The target is a lysozyme inhibitor LprI-like N-terminal domain-containing protein from Algibacter mikhailovii.

Target sequence: MCNSENLSMKLTFGLFFLLILNINSQNLSHELEIIEKENQECLDKGKFMFNCSVKYYQENDSLLNIVYNKIERNLNSEEKLKIRESQIEWLELRDKEFKKINSENTGFGNGLDDKMFKYQKKAEFVSERIKYLINEFLKALGE

Starting nanobody, numbered sequentially along the chain: QVQLQESGGGLVQPGGSLRLSCAASGTTSRFSAMGWYRQAPGKERELVASIFTPSYIKYAESVEGRFTISRDNVKNTLYLQMNSLKPEDTAMYYCRDMWYNSWGQGTQVTVSS

This is the structural model for those sequences.
């Protein structure tokens, strides 16, 4: 009686936590899709494309912080240490990638078109980290 | 990564026309900025035309009104229609994917009488 009821209750709680985490992952992925869609719509107007690109970068940078904090707050102490180390390592990779992007010859000169293109590349680099964190969070929970 | 292959170059008389093609294959990015560049002997490679979105196209001043860049997204092919060709347009023409910074091998355009 005790073992059977305890196992059923543990399985029920495990499935409930997995459902909650899946809902949060779907919501975070949806927010990223909205940011991507709005960026494309802004660029398609063909005006103020530098402003589109700065906004797109800022939104990805903000969402990364939101995603990281939501993941970290739901992890135990050992897992928190692992995600913090991963994030520090990624920040070093980001700094190298941003220096590389800044030094690229885009072919657009040194004006706003050049800066716009570089902001788009930086935003996509951050966006790929957001996607990775969402997927790793699900994988870390045994999905 | 994307692979690019240009075609459509050749010898043409002044005032003539050519249409260059650039077939793209392999992995393409969601963001597809592409351009045509040219390099005459002894000169640096220069931008001729670029397409960032269908609503944002740029031309070098020397070719504006004579050249038209376009893209067929179904065929993944970038085009350069070159009209009213001048001897000064003689160069090797290169296709570039600006996201991956990938170049084709080039196609020669020669304008002489």

All structures and binding effects here are computed predictions rather than measurements, so experiments could tell a different story.

## Step 1: Polar residues in CDR3

What does M98T+W99E do to the starting nanobody?

Result: Predicted binding is greatly reduced. Originally, the binder's Met98 rests on target Phe108, while its Trp99 lies against target Phe117, Gln120, Lys121 and Glu124. The variant cannot be placed reliably, perhaps because both swaps remove nonpolar surface.

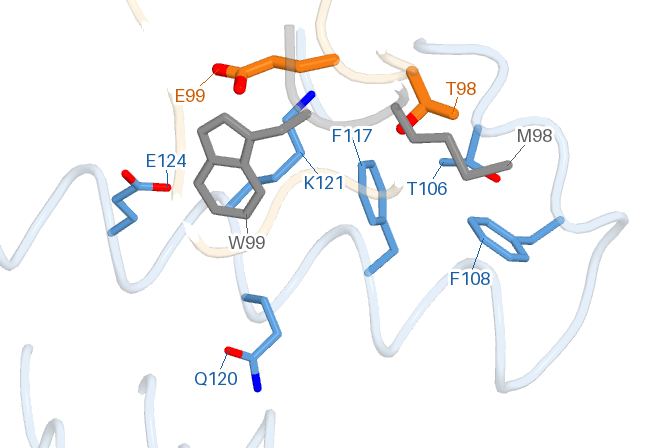
M98T+W99E, with old side chains gray, new ones orange, and target residues including Phe108, Phe117 and Lys121 blue. Dashes in these pictures mark polar contacts in a single prediction; the description keeps to bonds found in a majority of the models.

## Step 2: Leucine at 99

How does W99L fare alone?

Result: It brings a large predicted loss, with no dependable binding pose. Leucine is hydrophobic, but probably cannot span the target surface from Phe117 to Glu124 as tryptophan's broad ring system does.

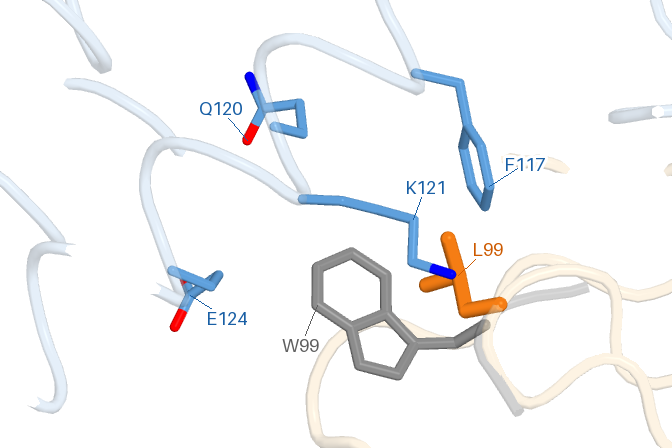
W99L laid onto the earlier pose, beside target Phe117, Gln120, Lys121 and Glu124.

## Step 3: A pair of glutamines

What happens with F52Q+M98Q?

Result: The pair is predicted to destabilize the complex severely. Binder Phe52 normally nestles against target Met49, Met116 and Phe117, and binder Met98 against target Phe108. Polar amides may suit these oily partners poorly, though the new arrangement is uncertain.

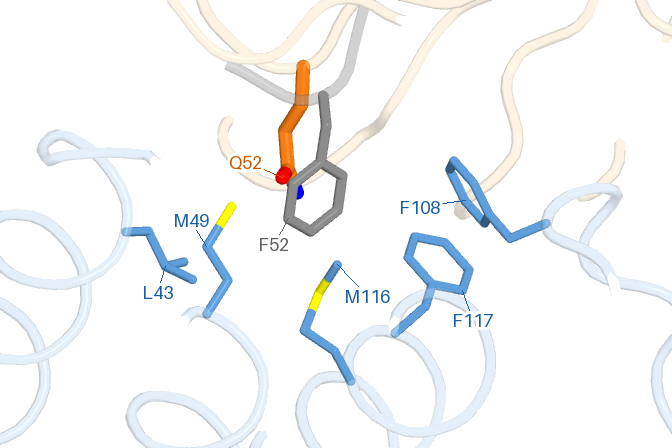
F52Q laid onto the earlier pose, near target Met49, Met116 and Phe117.

## Step 4: Proline and phenylalanine

What comes of A33P+W99F?

Result: Affinity is expected to fall sharply, and no trustworthy pose emerges. Both original residues touch target Phe117. Proline could distort CDR1, while phenylalanine offers a smaller ring than tryptophan, so either may be responsible.

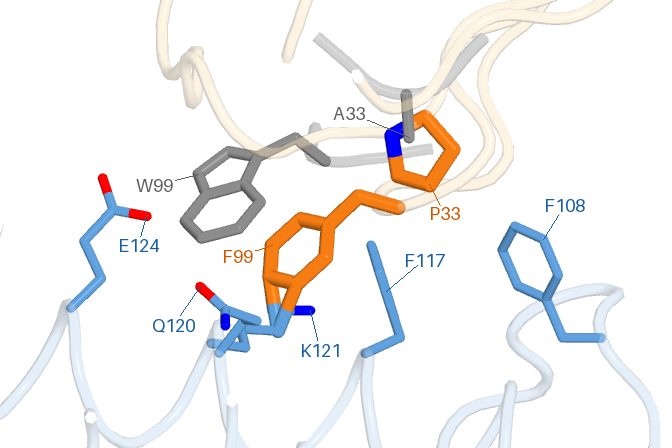
A33P+W99F near target Phe108, Phe117 and Lys121.

## Step 5: Moving a positive charge

How does the complex respond to R30H+Y56K?

Result: Predicted binding drops steeply, and the geometry is unresolved. Binder Arg30 starts with a salt bridge to target Glu124 and a hydrogen bond to the target's Tyr56. The binder's own Tyr56 touches target Met49 and hydrogen-bonds to target Asp113. Mostly neutral histidine and ringless lysine may not reproduce these interactions.

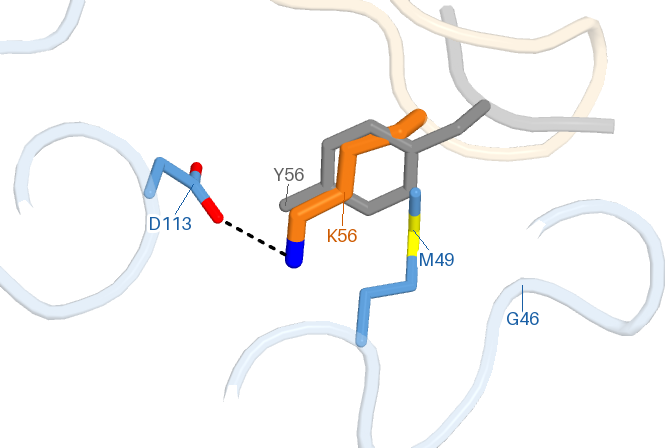
Y56K beside target Gly46, Met49 and Asp113.

## Step 6: Staying within chemical families

What about R30K+W99F?

Result: This is expected to reduce affinity. The binder keeps a positive charge and an aromatic ring at positions that previously met target Glu124, yet it finds no reliable placement. Preserving chemical class apparently isn't enough for this pair.

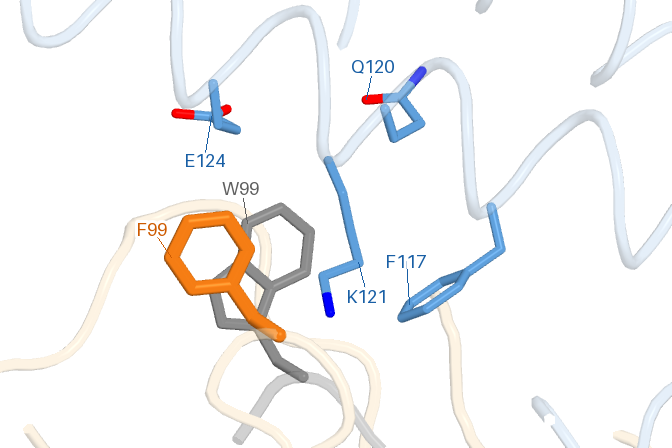
W99F beside target Phe117, Gln120, Lys121 and Glu124.

## Step 7: Glutamine at 99

What does W99Q do by itself?

Result: Predicted binding is reduced, so the starting nanobody remains the best design so far. Losing tryptophan's broad packing is again the likely cause. With the pose uncertain, contacts cannot explain why glutamine costs less than leucine.

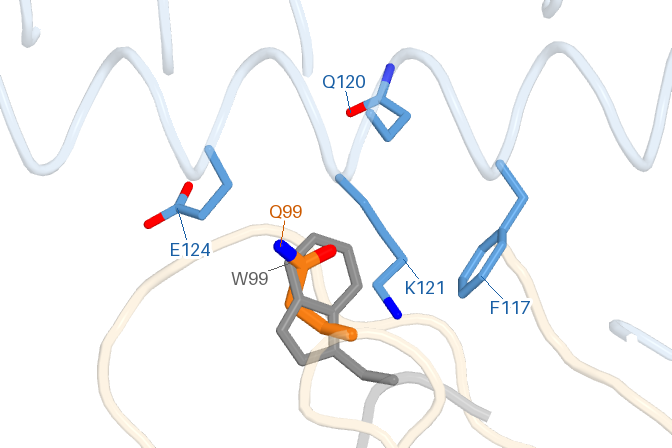
W99Q with target Phe117, Gln120, Lys121 and Glu124.

## Step 8: Lysine and methionine

Where does R30K+F52M lead?

Result: Predicted binding is improved, making this the best design so far. Binder Lys30 forms a salt bridge with target Glu36 rather than Glu124, despite the like charge of target Lys131 nearby. Binder Met52 keeps target Met116 and trades Met49 and Phe117 for Phe108 and Asp113. Its flexible chain may fit more easily, but neither swap can take sole credit.

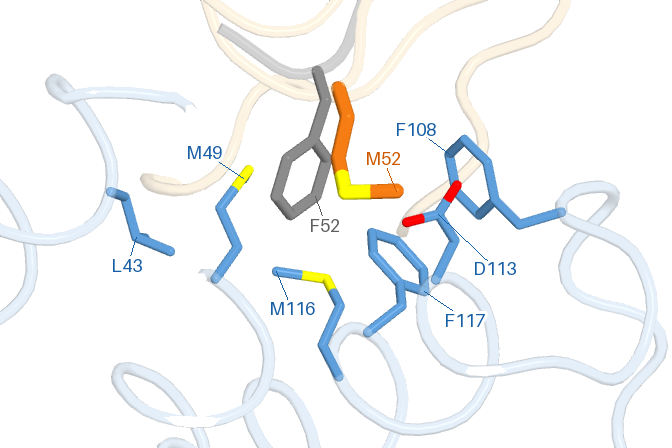
F52M among target Met49, Phe108, Asp113, Met116 and Phe117.

## Step 9: A ring at 98

What does M98F do on this new background?

Result: It is predicted to stabilize the complex and is carried forward. Binder Met98 lay against target Gly107 and Phe108, whereas the new ring meets Phe108 and Phe117, plausibly forming an aromatic cluster. Binder Met52 also picks up target Met49.

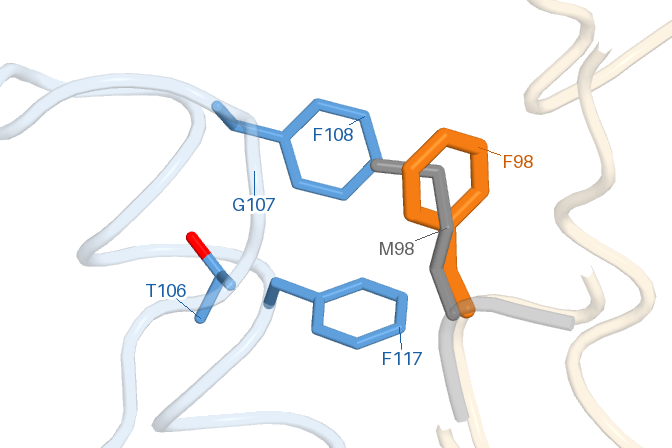
M98F near target Thr106, Gly107, Phe108 and Phe117.

## Step 10: Relocating a tyrosine

How does P54Y+Y56I compare with the best design so far?

Result: The predicted loss is large. Binder position 54 makes no lasting target contact before or after. Binder Ile56 touches target Met49, Phe108, Asp113 and Met116, but lacks tyrosine's hydrogen bond to Asp113. That missing bond, or a loop loosened by removing proline, may outweigh the wider packing.

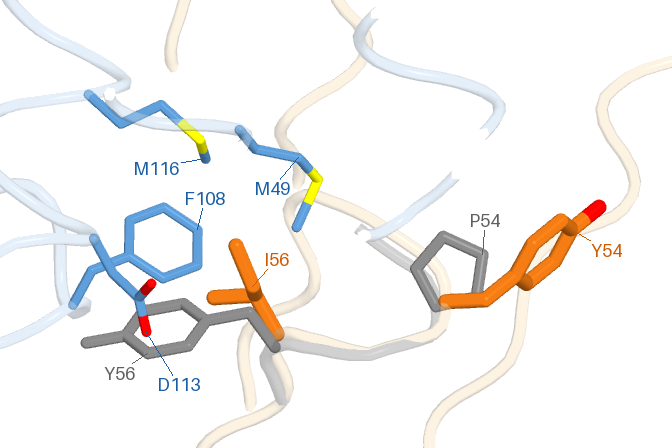
P54Y+Y56I with the old binder laid onto the new pose, near target Met49, Phe108, Asp113 and Met116.

## Step 11: A hydroxyl and a charge

What follows from Y56F+R96D?

Result: The swaps are expected to reduce affinity greatly, and the binder's placement becomes unclear. Phenylalanine lacks the hydroxyl that can bond to target Asp113. Aspartate reverses the charge of binder Arg96, which only grazed the target loop from Asn105 to Gly107. Either change could matter.

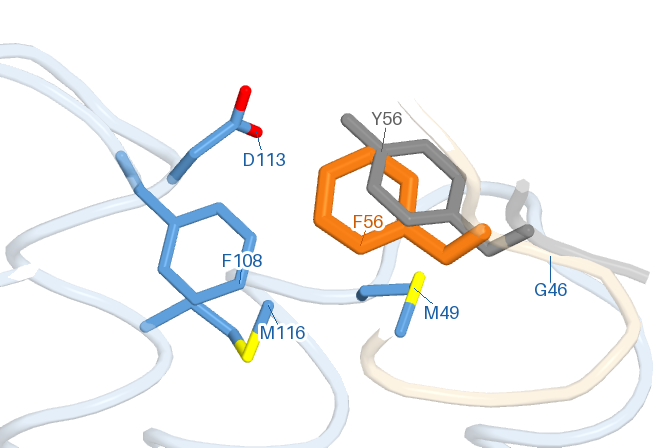
Y56F near target Gly46, Met49 and Asp113.

## Step 12: Isoleucine and lysine

Does T53I+R96K shift the prediction?

Result: Predicted binding is much reduced. Binder Ile53 keeps threonine's contact with target Leu43 and adds Met49, while binder Lys96 loses arginine's light touch on the target's Asn105 loop. These small contact changes don't explain so large a drop.

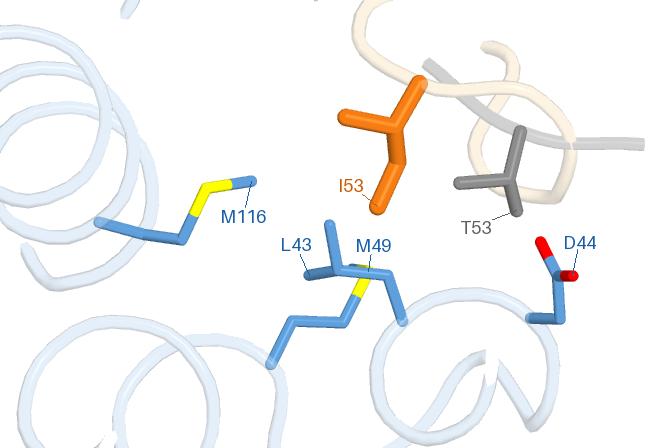
T53I beside target Leu43, Asp44, Met49 and Met116.

## Step 13: Polar residues in CDR2

What is the effect of M52R+T53N?

Result: It is predicted to destabilize the complex strongly, leaving no convincing pose. Binder Met52 and Thr53 had faced a largely oily patch including target Leu43, Met49 and Met116. Burying a charge and an amide there is probably costly, even with target Asp113 close by.

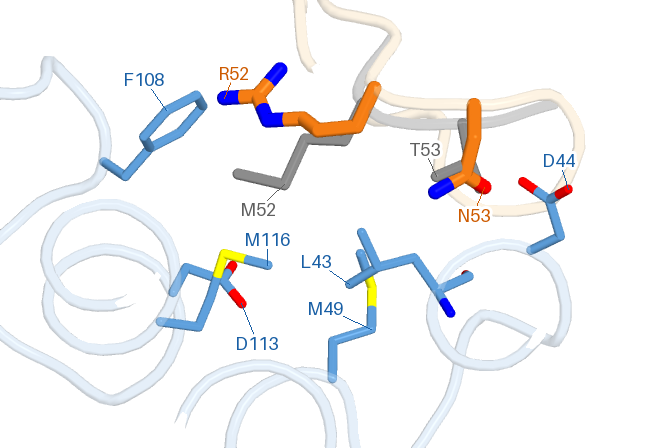
M52R+T53N laid onto the earlier pose, near target Leu43, Met49, Asp113 and Met116.

## Step 14: Neighbors in CDR1

How does F31M+S32N turn out?

Result: It gives a predicted gain, and both swaps stay. Binder Met31 retains phenylalanine's contacts with target Leu43, Met116 and Phe117 and also reaches Gln120. Binder position 32 has no consistent partner either way. Methionine may follow the surface better, though asparagine could contribute by shaping the loop.

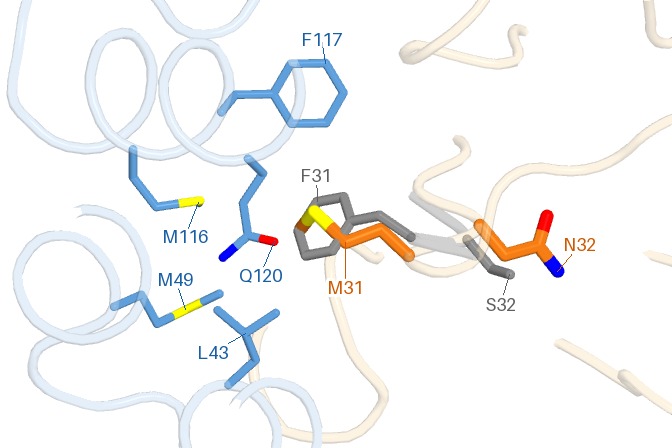
F31M+S32N near target Leu43, Met116, Phe117 and Gln120.

## Step 15: Trading rings and charges

What happens with Y56R+R96F?

Result: Expected affinity falls. Binder Arg56 keeps target Met49 and forms a salt bridge with Asp113, but loses Gly46. Binder Phe96 gives up the hydrogen bond arginine now makes to the backbone of target Asn105, and binder Thr53 leaves target Leu43. The new salt bridge apparently doesn't compensate.

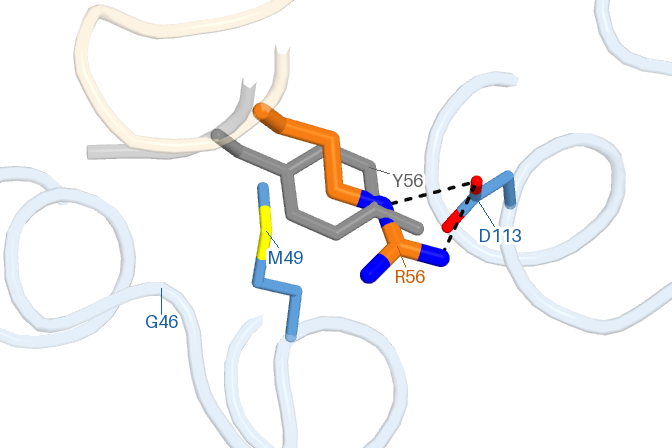
Y56R beside target Gly46, Met49 and Asp113.

## Step 16: Revisiting original residues

What does reverting with K30R+F98M do?

Result: A large predicted loss follows. Binder Arg30 keeps the salt bridges lysine now makes with target Glu36 and Glu124, while binder Met98 loses the ring's contact with target Phe117. Step 9 suggests that removing the ring accounts for at least part of the drop.

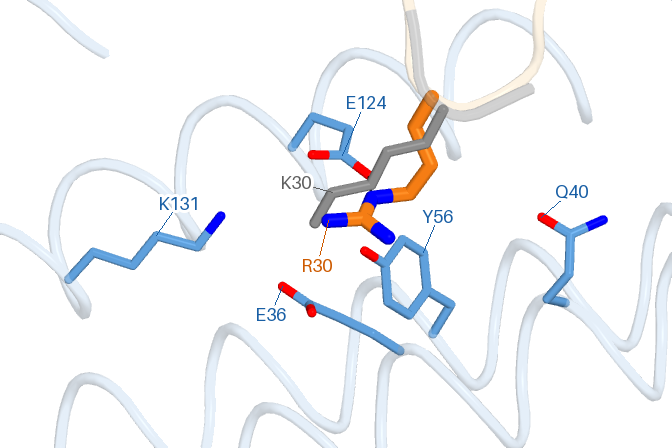
K30R near target Glu36, Glu124 and Lys131.

## What this target wants

The best design overall comes from step 14. It carries R30K+F31M+S32N+F52M+M98F, with greatly improved predicted binding over the start and a confidently modelled interface.

Final sequence: QVQLQESGGGLVQPGGSLRLSCAASGTTSKMNAMGWYRQAPGKERELVASIMTPSYIKYAESVEGRFTISRDNVKNTLYLQMNSLKPEDTAMYYCRDFWYNSWGQGTQVTVSS

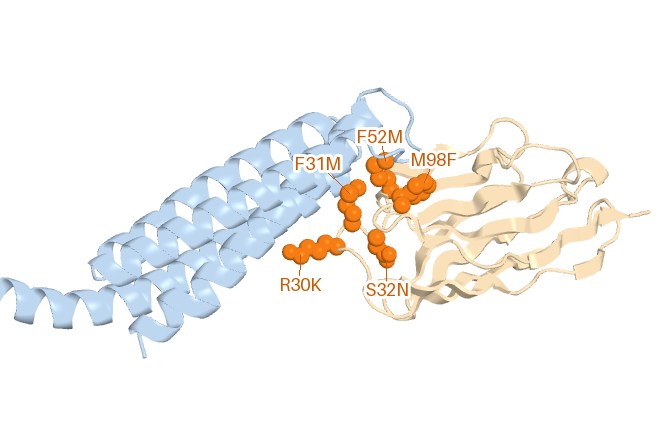
The final complex, with the target pale blue, the binder pale orange and side chains changed from the start as orange spheres.

The predictions favor a hydrophobic core with aromatic residues in CDR3: binder Phe98 against target Phe108 and Phe117, and binder Trp99 along the target helix from Phe117 to Glu124. Single swaps support both choices. Flexible methionines at binder positions 31 and 52 cover the target patch around Leu43, Met49 and Met116, although each arrived with a second swap.

Around that core, the favored design keeps polar partners. Binder Lys30 pairs with target Glu36 and Glu124, and binder Tyr56 and Lys58 engage target Asp113. Binder Ser55 and Arg96 hydrogen-bond to the target backbone at Asp44 and Asn105, respectively, while the binder's small Thr53 rests on target Leu43. Ser55 and Lys58 are never varied, so their importance is untested.

The predictions argue most directly against replacing binder Trp99. Paired swaps also caution against polar or charged residues at binder positions 52 and 98, and against replacing its Thr53, Tyr56 or Arg96, even when the substitute adds a contact.